# A nanobody against a Bacillota ATP-binding protein

The starting design is a nanobody that sits against helices of an ATP-binding protein from Bacillota, touching them with all three CDR loops. Every structure and binding effect described here is a computational prediction, not a measurement.

Target sequence (possibly a single domain): METVSLVIPSDPKYVTTLRLVTASIARKMGFDIEAVDDLRVCVSEAVNYLFPFNDQIQVKFSEEEDRIVITIIAKAPFDDSKEGRLHRMIMESLLDGVEDREDGLVLSKGL

Starting nanobody: DVQLVESGGGLVQPGGSLRLSCAASESIFRSYPTAWYRQGPGEQRELVAVIVLGKTLYYADSVKGRFTISRDNAKNMVYLLMSNLRPEDTAVYYCNRLFSGPWGQGTQVTVSS

Computed backbone of the complex, before any changes:
Amino acid sequence: METVSLVIPSDPKYVTTLRLVTASIARKMGFDIEAVDDLRVCVSEAVNYLFPFNDQIQVKFSEEEDRIVITIIAKAPFDDSKEGRLHRMIMESLLDGVEDREDGLVLSKGL
Amino acid sequence: DVQLVESGGGLVQPGGSLRLSCAASESIFRSYPTAWYRQGPGEQRELVAVIVLGKTLYYADSVKGRFTISRDNAKNMVYLLMSNLRPEDTAVYYCNRLFSGPWGQGTQVTVSS
Repeated sequence: METVSLVIPSDPKYVTTLRLVTASIARKMGFDIEAVDDLRVCVSEAVNYLFPFNDQIQVKFSEEEDRIVITIIAKAPFDDSKEGRLHRMIMESLLDGVEDREDGLVLSKGL
Repeated sequence: DVQLVESGGGLVQPGGSLRLSCAASESIFRSYPTAWYRQGPGEQRELVAVIVLGKTLYYADSVKGRFTISRDNAKNMVYLLMSNLRPEDTAVYYCNRLFSGPWGQGTQVTVSS
């Protein structure tokens, strides 16, 4: 699968667009409806966590060995607040991998 | 837009039970993390419980083992079942999408003899 990339302004009204793109890609990869819902939730949690720190956010979708890999390129300062920990906990409960990077987050889930 | 309406509050004795309801106007509600919060007199709003896609992810330590959050997707409802209520549970309870505003009016729960 070629990489699909999306850049959105840090504005809640574009979260729905991102969720739709995520659902479309995940379905084409063969994820079932439950996994698609998990991915949609996690993508929106990730960008909601990052909105306060960024004017815009880039999201890349790729495939690795029957896994979807969602790379979010944005400033991702350490956020030890209760809110930051809850966003992270939601993603970790629904995904196989949540990896912090200096310039964003990497989310992954296997088929 | 999605509107969330709280109901089910009231006066209850210590040790009693009460079920709060959170009604959503649209079915898209099921795909957003949903939370119950509460605010006691002179206190800051406190996160009580979180449910995501029918999975419970969080309870405040003060309510663990006594409160249960659940979801009925067919009715677009989220519930908070409160058991073994204590006077310190007295608060206005709010239902909202996690980390979302604005807030509704909430539903008052009073635990008193």

Numbering is sequential along each chain, with no antibody scheme. The nanobody's CDR1 reaches the target's Arg19, Asp37, Glu45 and Ile90. CDR2 covers Asp37, Asp38, Val41, Leu86, Ile90 and Leu94, while CDR3 rests against Glu83, Leu86 and His87. Each candidate is built on, and compared with, the best design so far, initially this one. All substitutions are in the nanobody.

## Loops against the helices

Q: The nanobody's Tyr32 lies against the target's Arg19, and its Leu53 against Asp37, Asp38 and Val41. What does Y32Q/L53I do?

A: Predicted affinity falls, and no reliable binding pose emerges. Losing the aromatic ring or moving leucine's branch point could each spoil the fit.

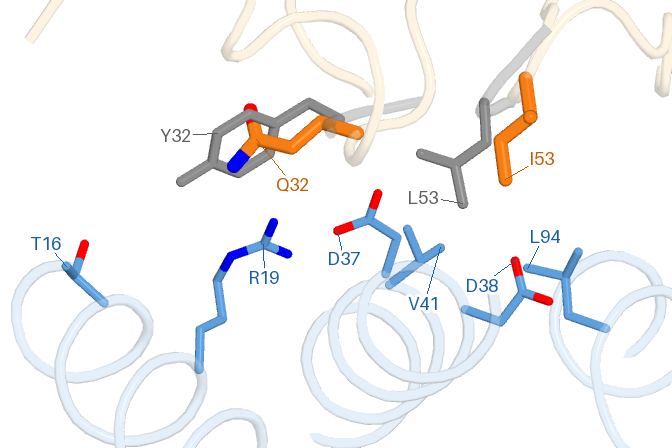
L53I and Y32Q near the target's Arg19, Asp37, Asp38 and Val41, with old side chains gray, new ones orange and target residues blue. Throughout, dashed lines are the polar contacts of just the one model drawn; a bond that most other predictions lack is treated as absent in the text.

Q: In CDR2, Lys55 forms a salt bridge with the target's Asp38 and touches Leu94, while Tyr58 covers Leu86. How does K55Q/Y58R fare?

A: It scores below the start, with its placement uncertain. Glutamine cannot keep the salt bridge, a plausible cost, though the two effects are not separated.

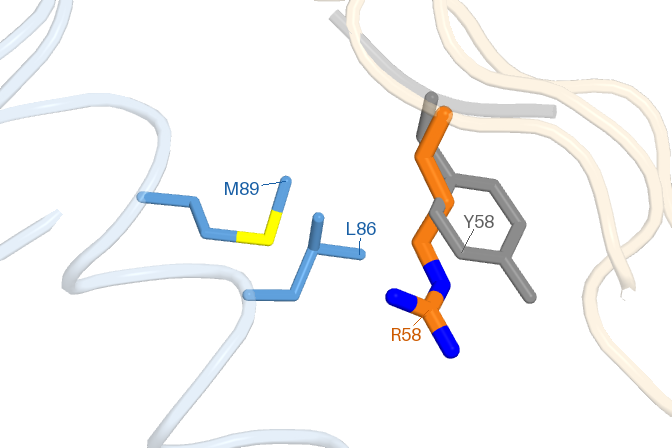
Y58R beside the target's Leu86 and Met89.

Q: Y32R/P33G/L53A/F99M changes Tyr32 and Leu53 along with Pro33, which meets the target's Glu45 and Ile90, and Phe99, which meets Glu83, Leu86 and His87. What follows?

A: Predicted affinity falls sharply, leaving no dependable pose. Glycine may loosen CDR1, while alanine and methionine offer less packing surface than the residues they replace.

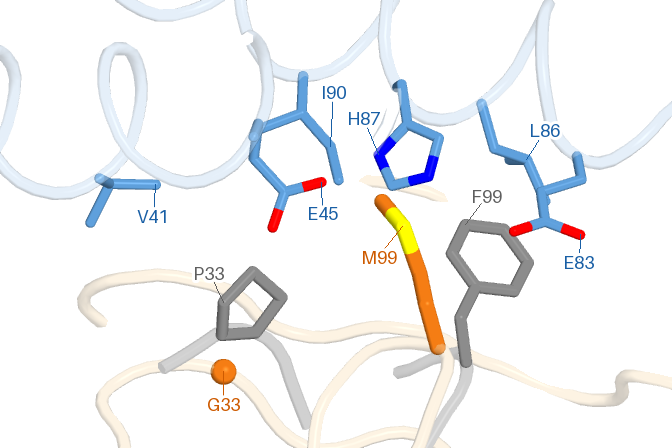
F99M and P33G laid onto the earlier pose, near the target's Glu45, Leu86, His87 and Ile90.

Q: Leu57 rests on the target's Ile90, part of the surface that Pro33, Tyr58 and Phe99 also cover. What about P33Y/L57S/Y58M/F99K?

A: This candidate scores far below the start and cannot be placed reliably. Serine and lysine probably make poor partners for the target's nonpolar Ile90 and Leu86.

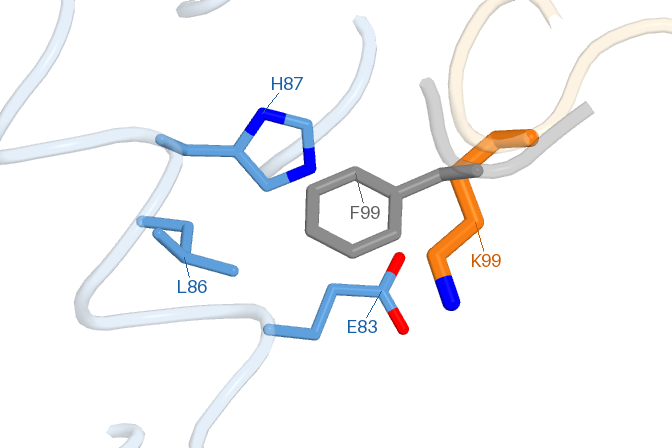
F99K laid onto the earlier pose, beside the target's Glu83, Leu86 and His87.

Q: Y32R/L53R puts arginines in place of Tyr32, by the target's Arg19, and Leu53, by Asp37, Asp38 and Val41. How does it compare?

A: Predicted affinity falls steeply, and the pose is unresolved. Arg32 may repel Arg19, and Arg53 may fit poorly over Val41 despite the nearby acids.

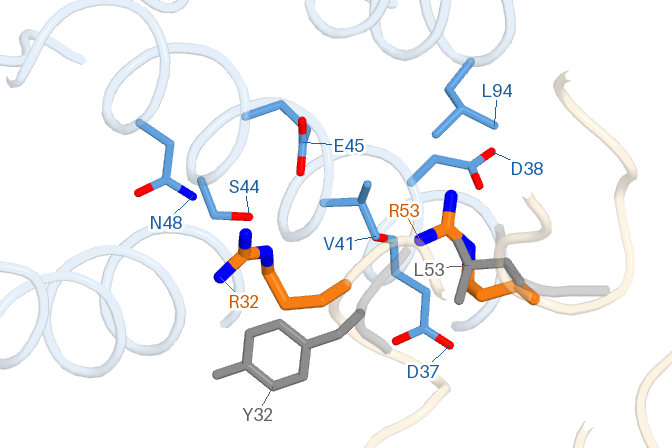
L53R and Y32R laid onto the earlier pose, with the target's Asp37, Asp38, Val41 and Glu45.

## CDR2 and its neighbours

Q: Leu57 and Tyr58 contact the target's Ile90 and Leu86, respectively. What happens with L57I/Y58E?

A: Predicted affinity holds about level, and the start is kept. Ile57 still covers Ile90, whereas Glu58 only grazes Leu86 and Met89. The nanobody's Leu98 now meets Leu86, perhaps compensating for the missing ring.

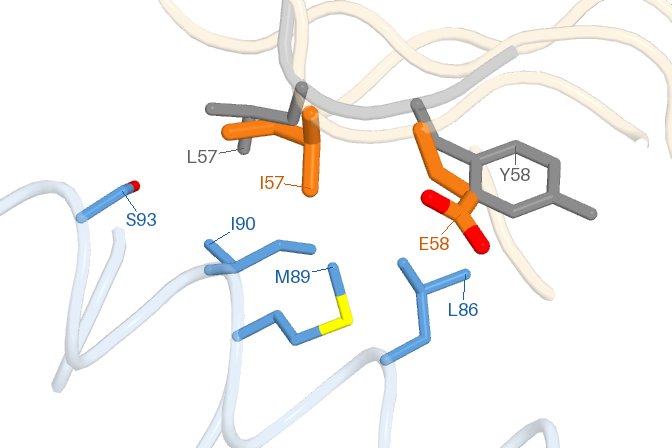
L57I and Y58E near the target's Leu86, Met89 and Ile90.

Q: And L57P/Y58F, at the same contacts with Ile90 and Leu86?

A: It scores far below the start, with no trustworthy pose. Since phenylalanine keeps the ring, the likelier cause is proline, which restricts the backbone and lacks an amide hydrogen.

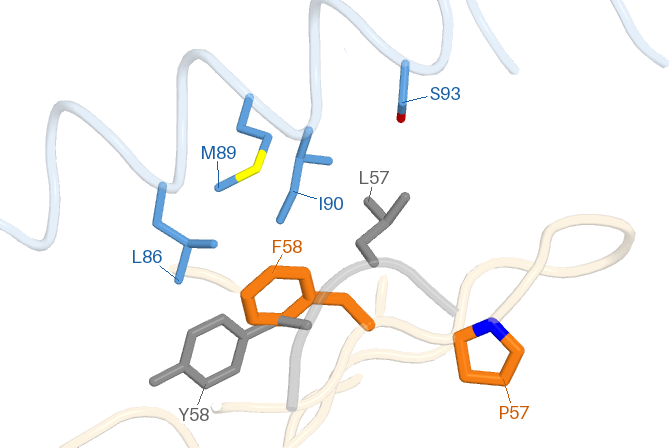
Y58F and L57P near the target's Leu86, Met89 and Ile90.

Q: Ser31 hydrogen-bonds to the target's Arg19 through both backbone and side chain, and Leu53 spans Asp37, Asp38 and Val41. What does S31A/L53Y bring?

A: A fall in predicted affinity. Ala31 keeps only the backbone bond, and Tyr53 merely brushes Glu34, Asp37 and Asp38. The nanobody's Pro33 and Val52 also lose Ile90, which new contacts with Val41 and Met89 apparently do not repay.

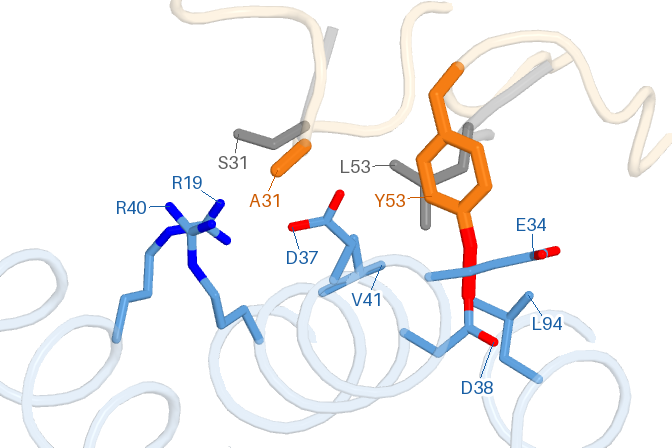
L53Y and S31A with the target's Arg19, Glu34, Asp37, Asp38 and Val41.

Q: Arg30 forms a salt bridge with the target's Asp37, and Tyr58 lies on Leu86. Where does R30L/Y58R land?

A: It scores about even with the start, which stays. Leu30 makes no lasting contact, Arg58 lies against Met89, and the nanobody's Pro33 and Leu98 pick up Val41 and Leu86. Arginine is thus tolerable at 58, casting more suspicion on K55Q in the earlier pair.

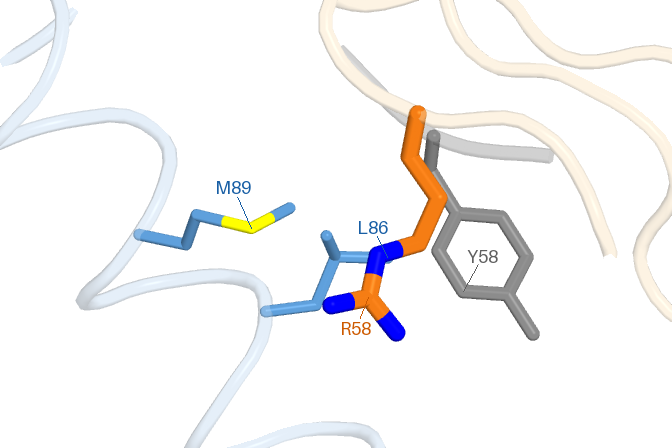
Y58R with the target's Leu86 and Met89.

## CDR3 and the flanking loops

Q: S31K/F99Y alters Ser31, bonded to the target's Arg19, and Phe99, set against Glu83, Leu86 and His87. What is the effect?

A: Predicted affinity falls. Tyr99 keeps all three partners, but Lys31 loses the hydrogen bonds and only skims Arg19 and Val41, while Pro33 leaves Glu45. A positive charge beside Arg19 is the likelier problem.

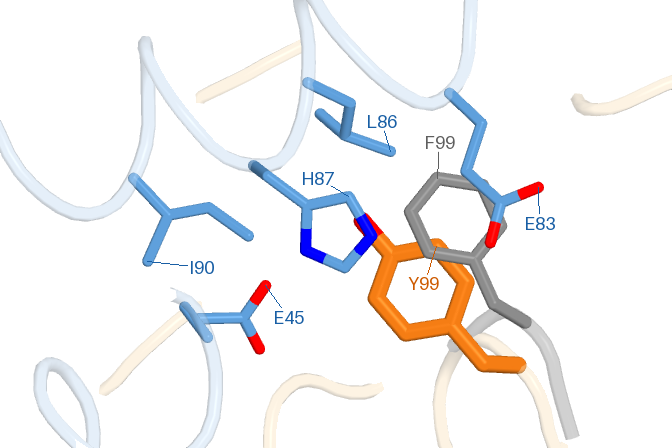
F99Y among the target's Glu83, Leu86 and His87.

Q: Leu98 only grazes the target's Ile90. R30M/P33F/L98Y/F99L changes it together with Arg30 (on Asp37), Pro33 (on Glu45 and Ile90) and Phe99 (on Glu83, Leu86 and His87). How does this do?

A: It scores far below the start, and no pose is convincing. New rings at 33 and 98 may crowd the area around Ile90, but no single substitution can be blamed.

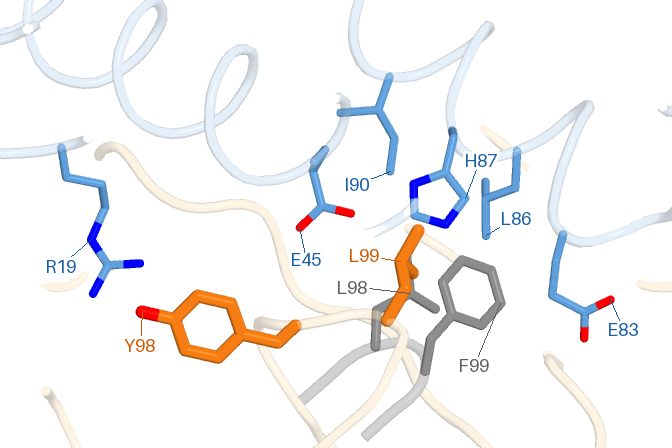
F99L and L98Y near the target's Glu83, Leu86, His87 and Ile90.

Q: Val52 sits between the target's Val41 and Ile90, and Arg30 pairs with Asp37. What comes of R30I/V52I?

A: Predicted affinity falls heavily, with no settled pose. An earlier candidate tolerates losing Arg30, so the extra carbon at 52 may overfill a tight space, although isoleucine at 30 could also contribute.

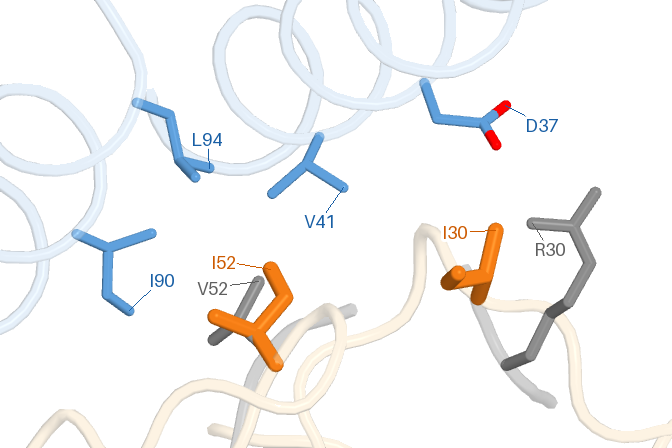
V52I and R30I with the target's Asp37, Val41, Ile90 and Leu94.

Q: Lys55 contacts the target's Asp38 and Leu94, and Phe99 contacts Glu83, Leu86 and His87. What does K55R/F99W do?

A: Predicted affinity rises, making this the best design so far. Arg55 keeps the Asp38 salt bridge, and Trp99 keeps the ring's packing while adding a hydrogen bond to Glu45. The nanobody's Pro33 shifts from Glu45 and Ile90 to Val41. Both substitutions preserve their position's chemistry, and either could supply the gain.

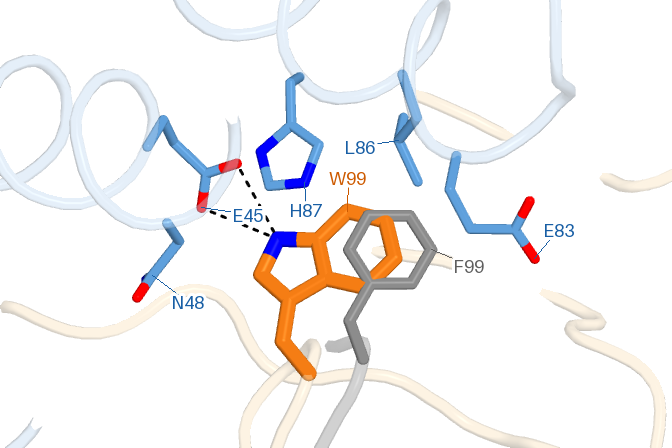
F99W near the target's Glu45, Glu83, Leu86 and His87.

## CDR1 and the surrounding contacts

Q: In this design, Ser31 makes a backbone hydrogen bond to the target's Arg19, and Leu57 touches Ile90. How does S31N/L57I compare?

A: It scores above its parent, and both substitutions are carried forward. Asn31 lies against Arg19 and hydrogen-bonds to Arg40, while Ile57 covers both Met89 and Ile90. That wider reach may outweigh the nanobody's Arg30 now sitting near the like-charged Arg40.

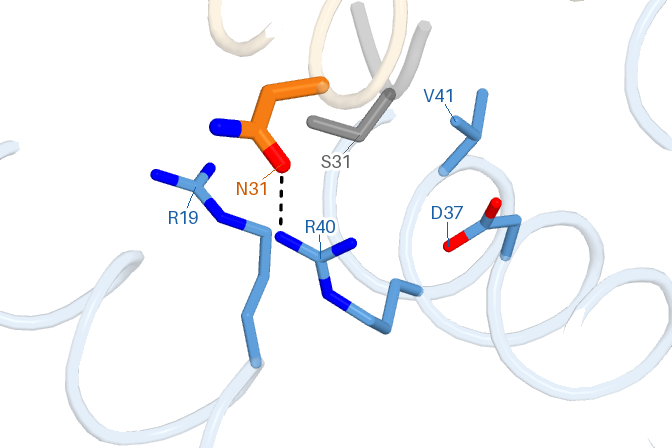
S31N with the target's Arg19, Asp37 and Arg40.

Q: Arg30 pairs with the target's Asp37 close to Arg40, and Tyr32 now hardly touches Arg19. What about R30Q/Y32P?

A: Predicted affinity falls a long way. Gln30 just grazes Arg40, Pro32 has no stable contact, and the nanobody's Asn31 loses both arginines. Proline plausibly reshapes the loop, on top of the lost salt bridge.

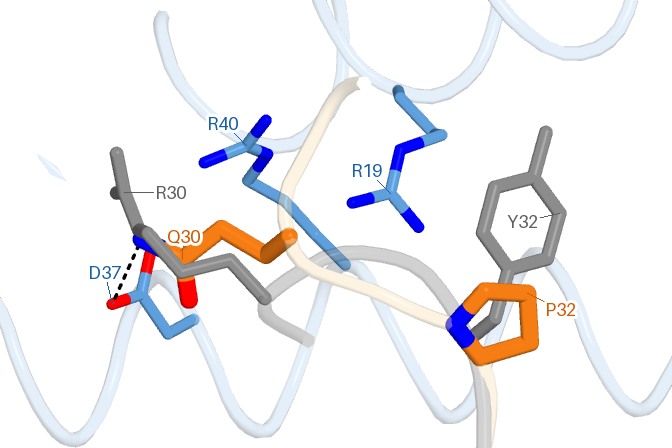
R30Q and Y32P near the target's Arg19, Asp37 and Arg40.

Q: R30Y/I57V replaces the same Arg30, by Asp37 and Arg40, and Ile57, on Met89 and Ile90. What results?

A: The candidate scores below the best design so far. Tyr30 hydrogen-bonds to Asp37, but the shorter Val57 scarcely reaches its partners, and Asn31 again loses Arg19 and Arg40. Both changes may contribute.

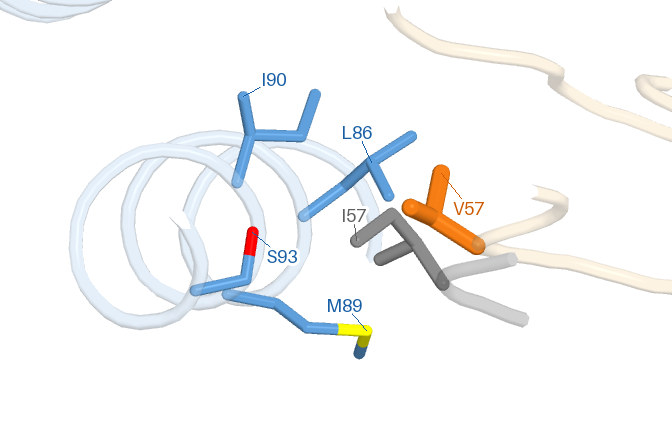
I57V beside the target's Met89 and Ile90.

Q: Asn31 contacts the target's Arg19 and Arg40, and Trp99 contacts Glu45, Glu83, Leu86 and His87. Thr34 and Ser100 have no steady partners. How does N31D/T34I/W99F/S100G fare?

A: Predicted affinity rises, and all four substitutions are kept. Asp31 forms salt bridges with both arginines, while Phe99 retains the packing without the Glu45 bond. Ile34 and Gly100 make no steady contact. Charge pairing is the most evident explanation, though it is not tested alone.

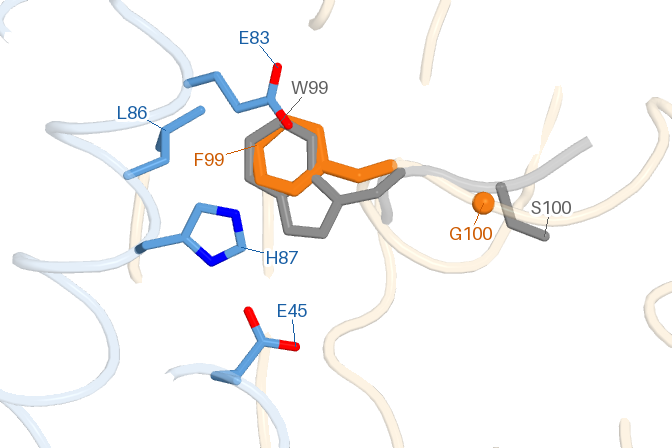
W99F with the target's Glu45, Glu83, Leu86 and His87.

Q: Arg55 now pairs with the target's Glu34 and Asp38, bonds to the Ser93 backbone and touches Leu94. Pro33 meets Glu45 and Ile90, Leu98 grazes Ile90, and Phe99 covers Glu83, Leu86 and His87. What does P33R/R55E/L98F/F99A do?

A: It scores far below the best design so far and has no reliable pose. Glu55 would face two acids and Ala99 removes the ring, so several liabilities probably combine.

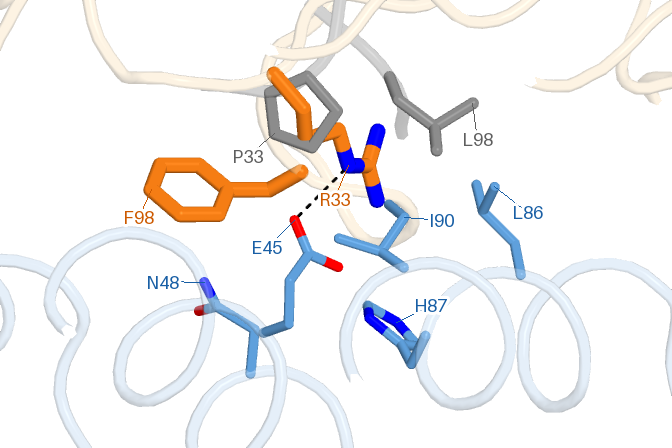
P33R and L98F near the target's Glu45, Leu86, His87 and Ile90.

## The whole interface

The best design overall is the start with S31D/T34I/K55R/L57I/S100G. Its predicted affinity is far above the start's, and its interface is modelled with confidence.

Final nanobody: DVQLVESGGGLVQPGGSLRLSCAASESIFRDYPIAWYRQGPGEQRELVAVIVLGRTIYYADSVKGRFTISRDNAKNMVYLLMSNLRPEDTAVYYCNRLFGGPWGQGTQVTVSS

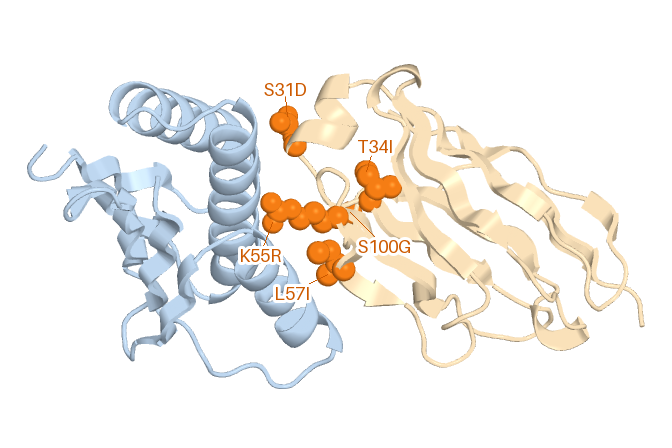
The final complex, with the target pale blue, the nanobody pale orange and side chains that differ from the start as orange spheres.

The predictions favor complementary charges around a nonpolar center. The nanobody does best with aspartate at 31, facing the target's Arg19 and Arg40, and arginine at 55, facing Glu34 and Asp38. Between them, the nanobody's Pro33, Val52, Leu53 and Ile57 cover the target's Val41, Met89, Ile90 and Leu94. Position 99 favors an aromatic ring against Glu83, Leu86 and His87. Position 58 is more forgiving, although the final Tyr58 covers Leu86 and hydrogen-bonds to Lys82. Arg30 stays against Asp37, but its salt bridge appears dispensable.

The predictions disfavor positive charge at 31 or 32, loss of positive charge at 55, proline at 32 or 57, and replacing Pro33, Val52 or Leu53. Since every candidate combines substitutions, these preferences are inferred from patterns rather than isolated effects.